Target, a carrier domain-containing protein from Acetobacteraceae: MLQLAAIPSIPHLPRLRTVLCDVLGVPHAKASLDLDLAEALACDEHDRHEVVVAMDVHYGIAVRDDEVEACETIADILRLVAAKHAQERRLYN

Starting minibinder: SESEEIEKKMDVFLASLQILLEAADNGDMTKDEIIAKVEKAIDEKLGDEDEEYAPYIQKIIDAVKESDDADEAANEIFELMIDFYEELEEEEQQ

In silico complex, binder last:
């Protein structure tokens, strides 16, 4: 067991949603994918940076702060995460 | 033009995910009810264009039918989103 290169974990979506809800301070009952991050969740720059940190810590994916800044909804974050995992899969395949 | 087509395919996956995540949270829906809601949501997104997206729709419905619960189905659909992005990257590199 000698190789230490990280292969990104494939996200288990319910866990990813739980992680995002915890970071964003959203109860699951109100965590509609269409919910606006800024208007409905009062998501600020610090919260968005916490998303960046959580994706790295839990999934080993490198999302940038400006990419999360561009997200308007939870669905946009899911698209971003899916795109990042697709990119990582190609590097290991 | 392809941007709009990509957006619609992604909307199909996301509409399905929303139904499944709600089903996972509530626990009240049967598999048949989940399938009916997913099909309705997809039809609302696609209208007359559902034949164009049939392979993706079938994969989503199969994921719901074959999964043990809504959590597993949601995860399978998210993996379909990842697969879709892989296909897009392959096409862009050619």
């Amino acid at each position: 067991m000698l190789q230490l290169a990280a292969i990104p974990s494939i996200p288990h979506l319910p866990r990813l949603r739980t992680v995002l809800c915890d970071v964003l301070g959203v109860p699951h009952a109100k965590a509609s994918l269409d919910l606006d991050l800024a208007e409905a969740l009062a998501c600020d720059e610090h919260d968005r940076h916490e998303v960046v940190v959580a994706m790295d810590v839990h999934y080993g994916i490198a999302v940038r702060d400006d990419e999360v800044e561009a997200c308007e909804t939870i669905a946009d974050i899911l698209r971003l995460v899916a795109a990042k995992h697709a990119q990582e899969r190609r590097l290991y395949n | 033009s392809e941007s709009e087509e990509i957006e619609k395919k992604m909307d199909v996956f996301l509409a399905s995910l929303q139904i499944l995540l709600e089903a996972a949270d509530n626990g009240d829906m049967t598999k048949d009810e989940i399938i009916a809601k997913v099909e309705k949501a997809i039809d609302e997104k696609l209208g007359d264009e559902d034949e164009e997206y049939a392979p993706y729709i079938q994969k989503i419905i199969d994921a719901v039918k074959e999964s043990d619960d809504a959590d597993e189905a949601a995860n399978e659909i998210f993996e379909l989103m990842i697969d879709f992005y892989e296909e897009l990257e392959e096409e862009e590199q050619q």

Every structure and binding outcome here was a computed prediction, not a measurement.

The first candidate, with D25P, F78I and I82V, was predicted to bind worse than the starting design, which remained the incumbent. Proline in binder helix 1 removed a salt bridge to target Arg17 and may have strained the helix. In helix 4, Ile78 reached target Ile10 but lost Val81 and Ala82, while Val82 kept its predecessor's partners. No single edit could be blamed.

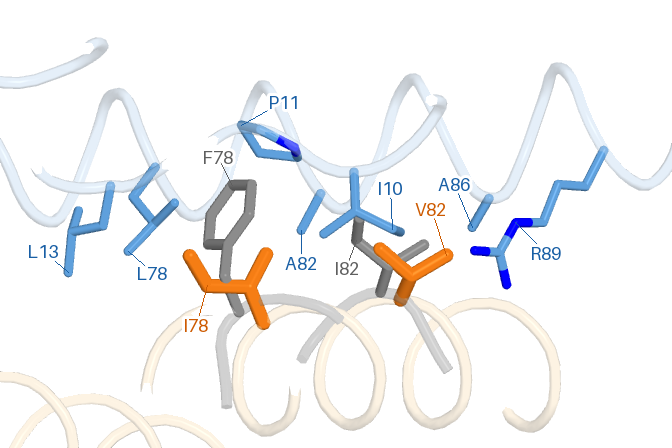
F78I and I82V are shown with old side chains gray, new ones orange and target residues, including Ile10, Leu13 and Ala82, blue. Each close-up shows one of several predicted models, with close polar atoms joined by dashes; the text follows the consensus of the predictions, so the two can differ.

The binder with L21E and F78W was a weaker predicted hit than the incumbent. In helix 1, Glu21 gave up hydrophobic contact with target Leu13 and paired with Arg17, but binder Asp25 lost that same pairing. Trp78 also left target Leu13, suggesting that uncovering this leucine was costly.

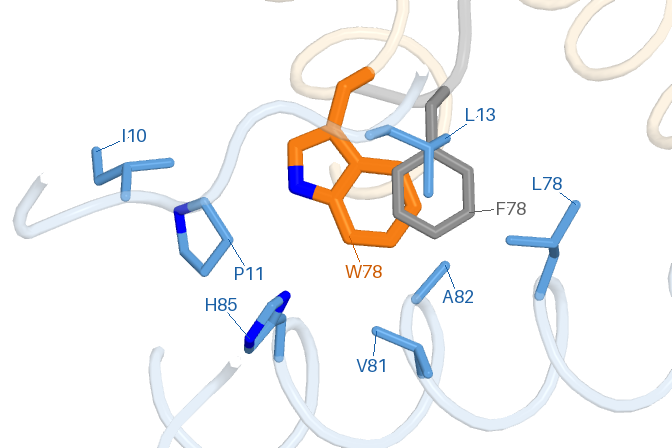
F78W is shown with target Ile10, Leu13, Val81 and Ala82.

Against the target, the Q18L and A74I variant was predicted to perform far worse than the incumbent. Binder Gln18 had rested against target Leu33, which Leu18 only grazed, and Ile74 in helix 4 found no lasting partner. The binder shifted, perhaps to accommodate the bulkier isoleucine, and its Met10, Leu14 and Leu17 lost contact with target Arg79, Ala75 and Leu13, respectively.

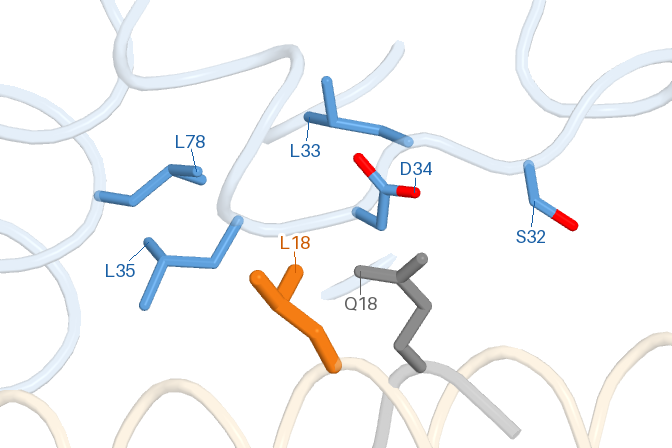
Q18L is shown with target Ser32, Leu33 and Asp34.

The E7K and E89D variant was expected to bind about as well as the incumbent and was not kept. Lys7 in binder helix 1 gave up a salt bridge to target Arg79, which therefore seemed dispensable. In helix 4, the shorter Asp89 still lay against target Arg90.

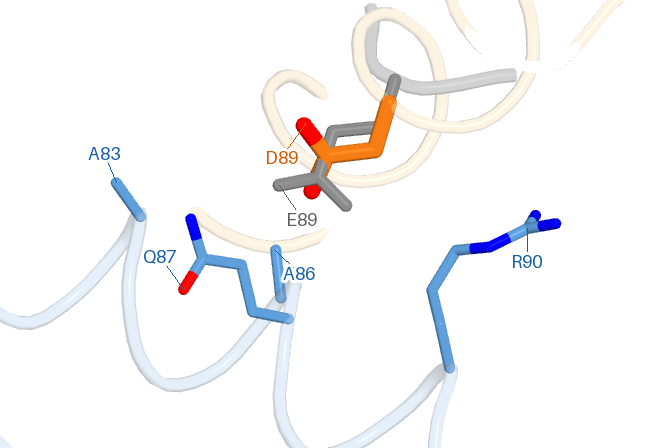
E89D is shown with target Ala86, Gln87 and Arg90.

The binder with E7N and E79H was a stronger predicted hit and became the incumbent. Asn7 also gave up the bridge to target Arg79. Where binder Glu79 had only skimmed the target, His79 settled against target Ile10 and hydrogen-bonded to the Pro11 backbone, while binder Asn75 added packing with target Leu13 and Pro14. A closer fit along this loop plausibly helped, though neither edit was tested alone.

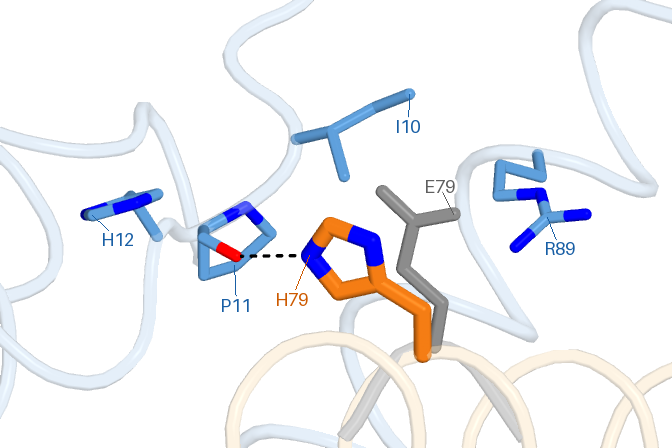
E79H is shown with target Ile10, Pro11 and His12.

The candidate with F78E and Y85M performed worse than the incumbent in the prediction. Binder Phe78 had nestled among target Pro11, Leu13, Leu16, Leu78 and Ala82. Glutamate offered only a hydrogen bond to the Leu13 backbone, probably poor compensation for putting charge in a nonpolar pocket. Binder Met85 preserved the tyrosine's contacts.

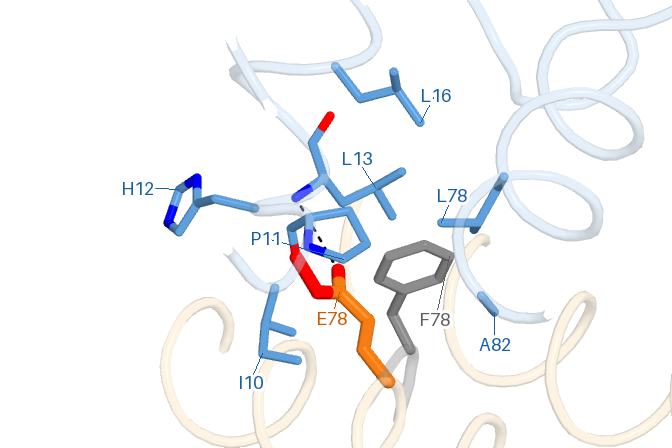
F78E is shown with target Pro11, Leu13, Leu16 and Leu78.

The F78Y, D83P and E86D variant was predicted to bind worse than the incumbent. Binder Tyr78 retained most of the pocket and hydrogen-bonded to the backbone of target Leu78. Both other edits removed salt bridges to target Arg89, although Asp86 paired with target Arg90 instead. Those losses, or proline disrupting helix 4, could explain the decline.

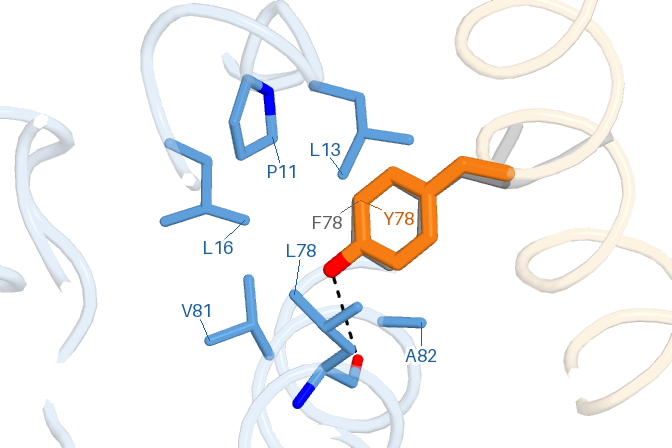
F78Y is shown with target Leu13, Leu16, Leu78 and Ala82.

The binder with L14K and E86K was a far weaker predicted hit than the incumbent. Lys14 in helix 1 still touched target Ala75 but brought positive charge near Arg79. Lys86 replaced a salt bridge to target Arg89 with another meeting of like charges. Repulsion from this arginine-rich helix was the likely cause.

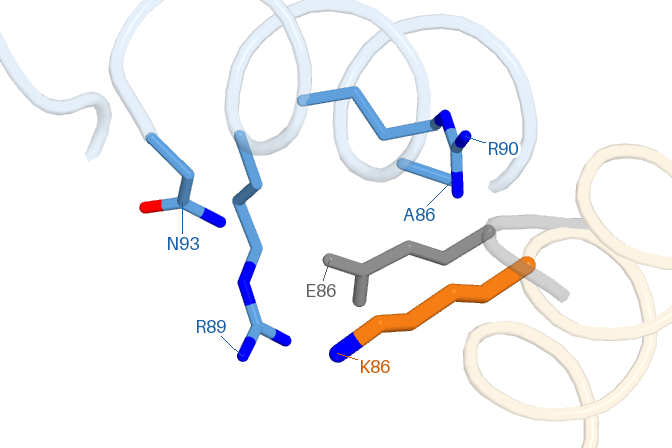
E86K is shown with target Arg89 and Arg90.

Against the target, the L17V and D25I variant was modelled as on par with the incumbent and was set aside. The smaller binder Val17 still reached target Leu13. Binder Asp25 had only brushed target Arg17 in the incumbent, so isoleucine apparently had little to disrupt.

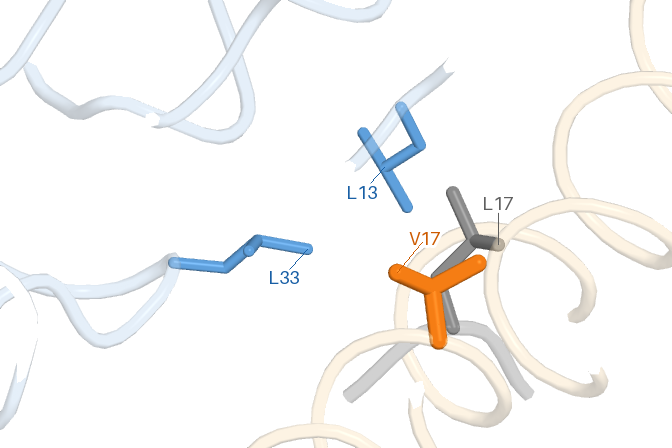
L17V is shown with target Leu13 and Leu33.

The L14Y and Y85H variant was predicted to bind far worse than the incumbent. Both new rings kept the earlier contacts and added target Arg79, while binder Asp11 lost its bridge to that arginine and binder Met81 left target Ala82. These changes did not readily explain so large a drop.

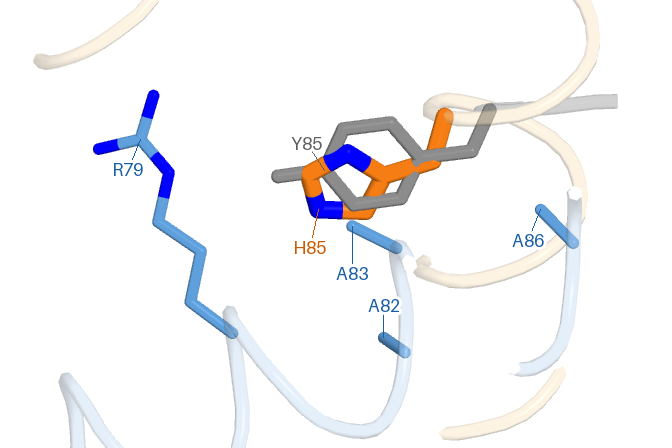
Y85H is shown with target Arg79, Ala82 and Ala83.

The binder with A74M, N75H and D83Y was a comparable predicted hit, so the incumbent stayed. Met74 gained packing against target Leu13 and Pro14, whereas His75 moved to target Ile10 and lost the asparagine's hydrogen bond to the Leu13 backbone. Tyr83 surrendered a salt bridge to target Arg89. New hydrophobic contact may have offset the polar losses.

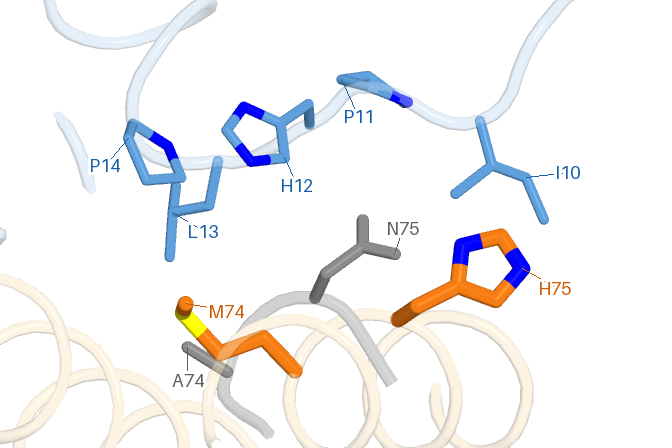
N75H and A74M are shown with target Ile10, Leu13 and Pro14.

The candidate with M29S and Y85I was computed to perform better and became the incumbent. Binder position 29, in a loop, made no lasting target contact before or after. Ile85 kept target Ala82 and Ala83 and added Ala86, suggesting that a compact hydrophobic side chain suited this alanine patch, though the loop edit may have contributed. The gain came despite losing binder Asp11's bridge to target Arg79.

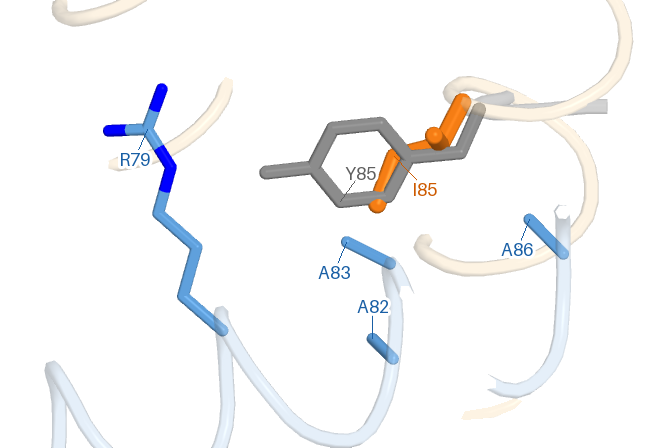
Y85I is shown with target Ala82, Ala83 and Ala86.

The Q18N, G47E and E89M variant was predicted to bind better and took over as incumbent. Binder Asn18 retained glutamine's hold on target Leu33 and added hydrogen bonds to Ser32 and Asp34. Binder Met89 traded a salt bridge to target Arg90 for broader packing across Ala86, Gln87 and Arg90. Glu47, in a binder loop, stayed off the interface. Either set of new contacts could have helped.

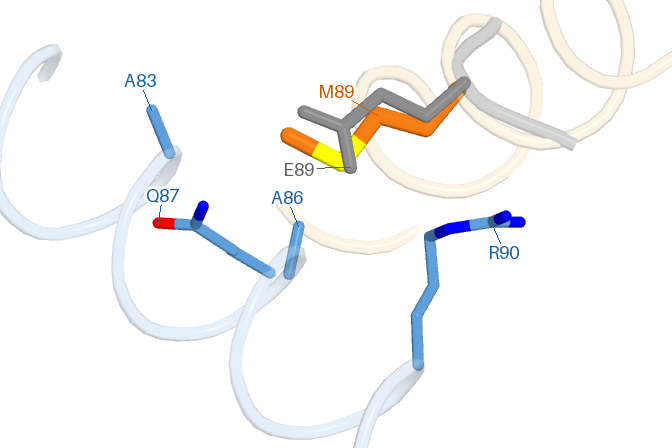
E89M is shown with target Ala86, Gln87 and Arg90.

The binder with I6N, L21M and E86A was a weaker predicted hit than the incumbent. Asn6 in helix 1 lost only a faint contact with target Arg79, and Met21 added target Leu13. Ala86 could neither pair with target Arg89 nor lie along Arg89 and Arg90, which seemed the likeliest cost.

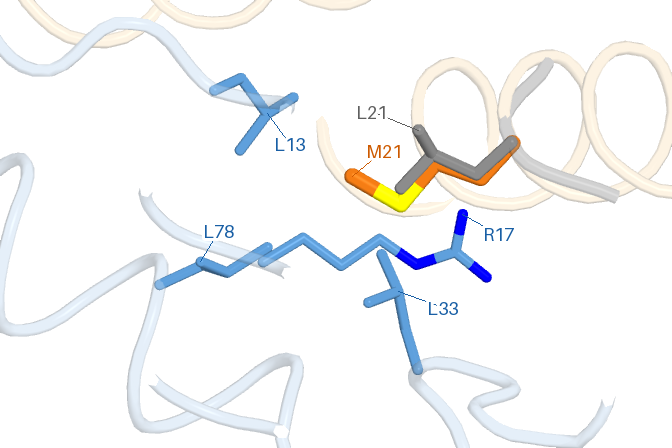
L21M is shown with target Leu13, Arg17 and Leu33.

Against the target, the F78I and E86Y variant was predicted to match the incumbent and was not adopted. Binder Ile78 held target Pro11 and Leu13 and gained Ile10, but lost the rest of the pocket. Binder Tyr86 gave up the salt bridge yet still lay along target Arg89 and Arg90 and hydrogen-bonded to Asn93. In this combination, neither the ring at 78 nor the charge at 86 appeared essential.

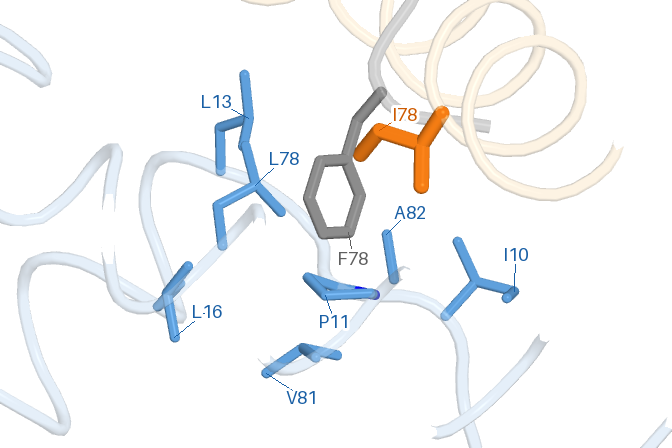
F78I is shown with target Ile10, Pro11 and Leu13.

The M81Y and E86W variant was expected to bind far worse than the incumbent. In helix 4, Tyr81 pressed against target Arg79 and Ala82, which methionine had only grazed, and Trp86 covered target Arg89 and Arg90 without a salt bridge. Binder Leu14, Ile82 and Gln93 lost contact with target Ala75, Arg89 and Arg90, respectively, so the larger rings may have crowded their neighbours.

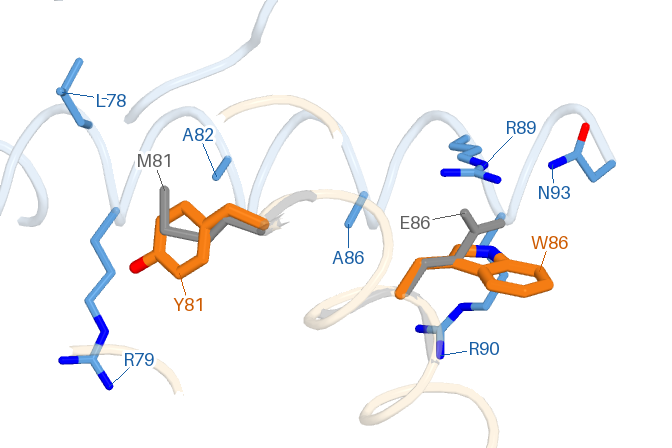
E86W and M81Y are shown with target Arg79, Ala82, Arg89 and Arg90.

The best design carried E7N, Q18N, M29S, G47E, E79H, Y85I and E89M, and was predicted to bind far better than the start.

Final sequence: SESEEINKKMDVFLASLNILLEAADNGDSTKDEIIAKVEKAIDEKLEDEDEEYAPYIQKIIDAVKESDDADEAANEIFHLMIDFIEELMEEEQQ

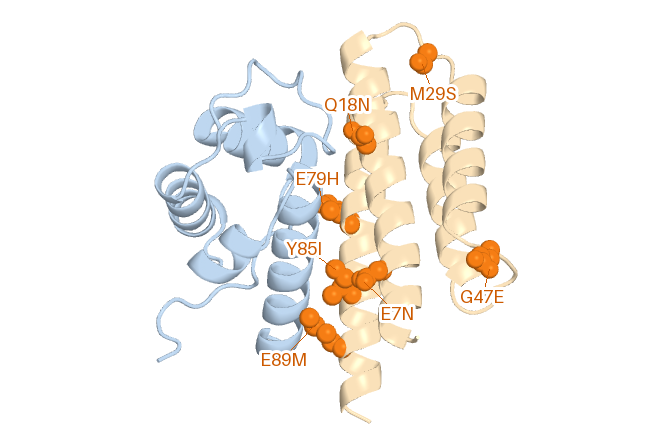
The final complex is shown with the target pale blue, the binder pale orange and side chains that differ from the start as orange spheres.

Overall, the predictions favored a hydrophobic centre built from binder helices 1 and 4: Leu14 on target Ala75, leucine or valine at 17 on target Leu13, and phenylalanine at 78 in the adjoining pocket, with isoleucine tolerated in one setting. Binder Ile82, Ile85 and Met89 covered the target helix from Ala82 to Arg90. Around this centre, the favored design used Asn18, Asn75 and His79 to hydrogen-bond to target loops, and Glu86 to lie along target Arg89 and Arg90.

The predictions disfavored lysines at binder positions 14 and 86, glutamate at 21 or 78, helical prolines, short side chains at 86, and paired large rings at 81 and 86. Every large drop involved replacing binder Leu14 or losing its contact with target Ala75, whereas salt bridges to target Arg79 seemed expendable. Because edits always came in groups, these preferences for individual positions remained inferences.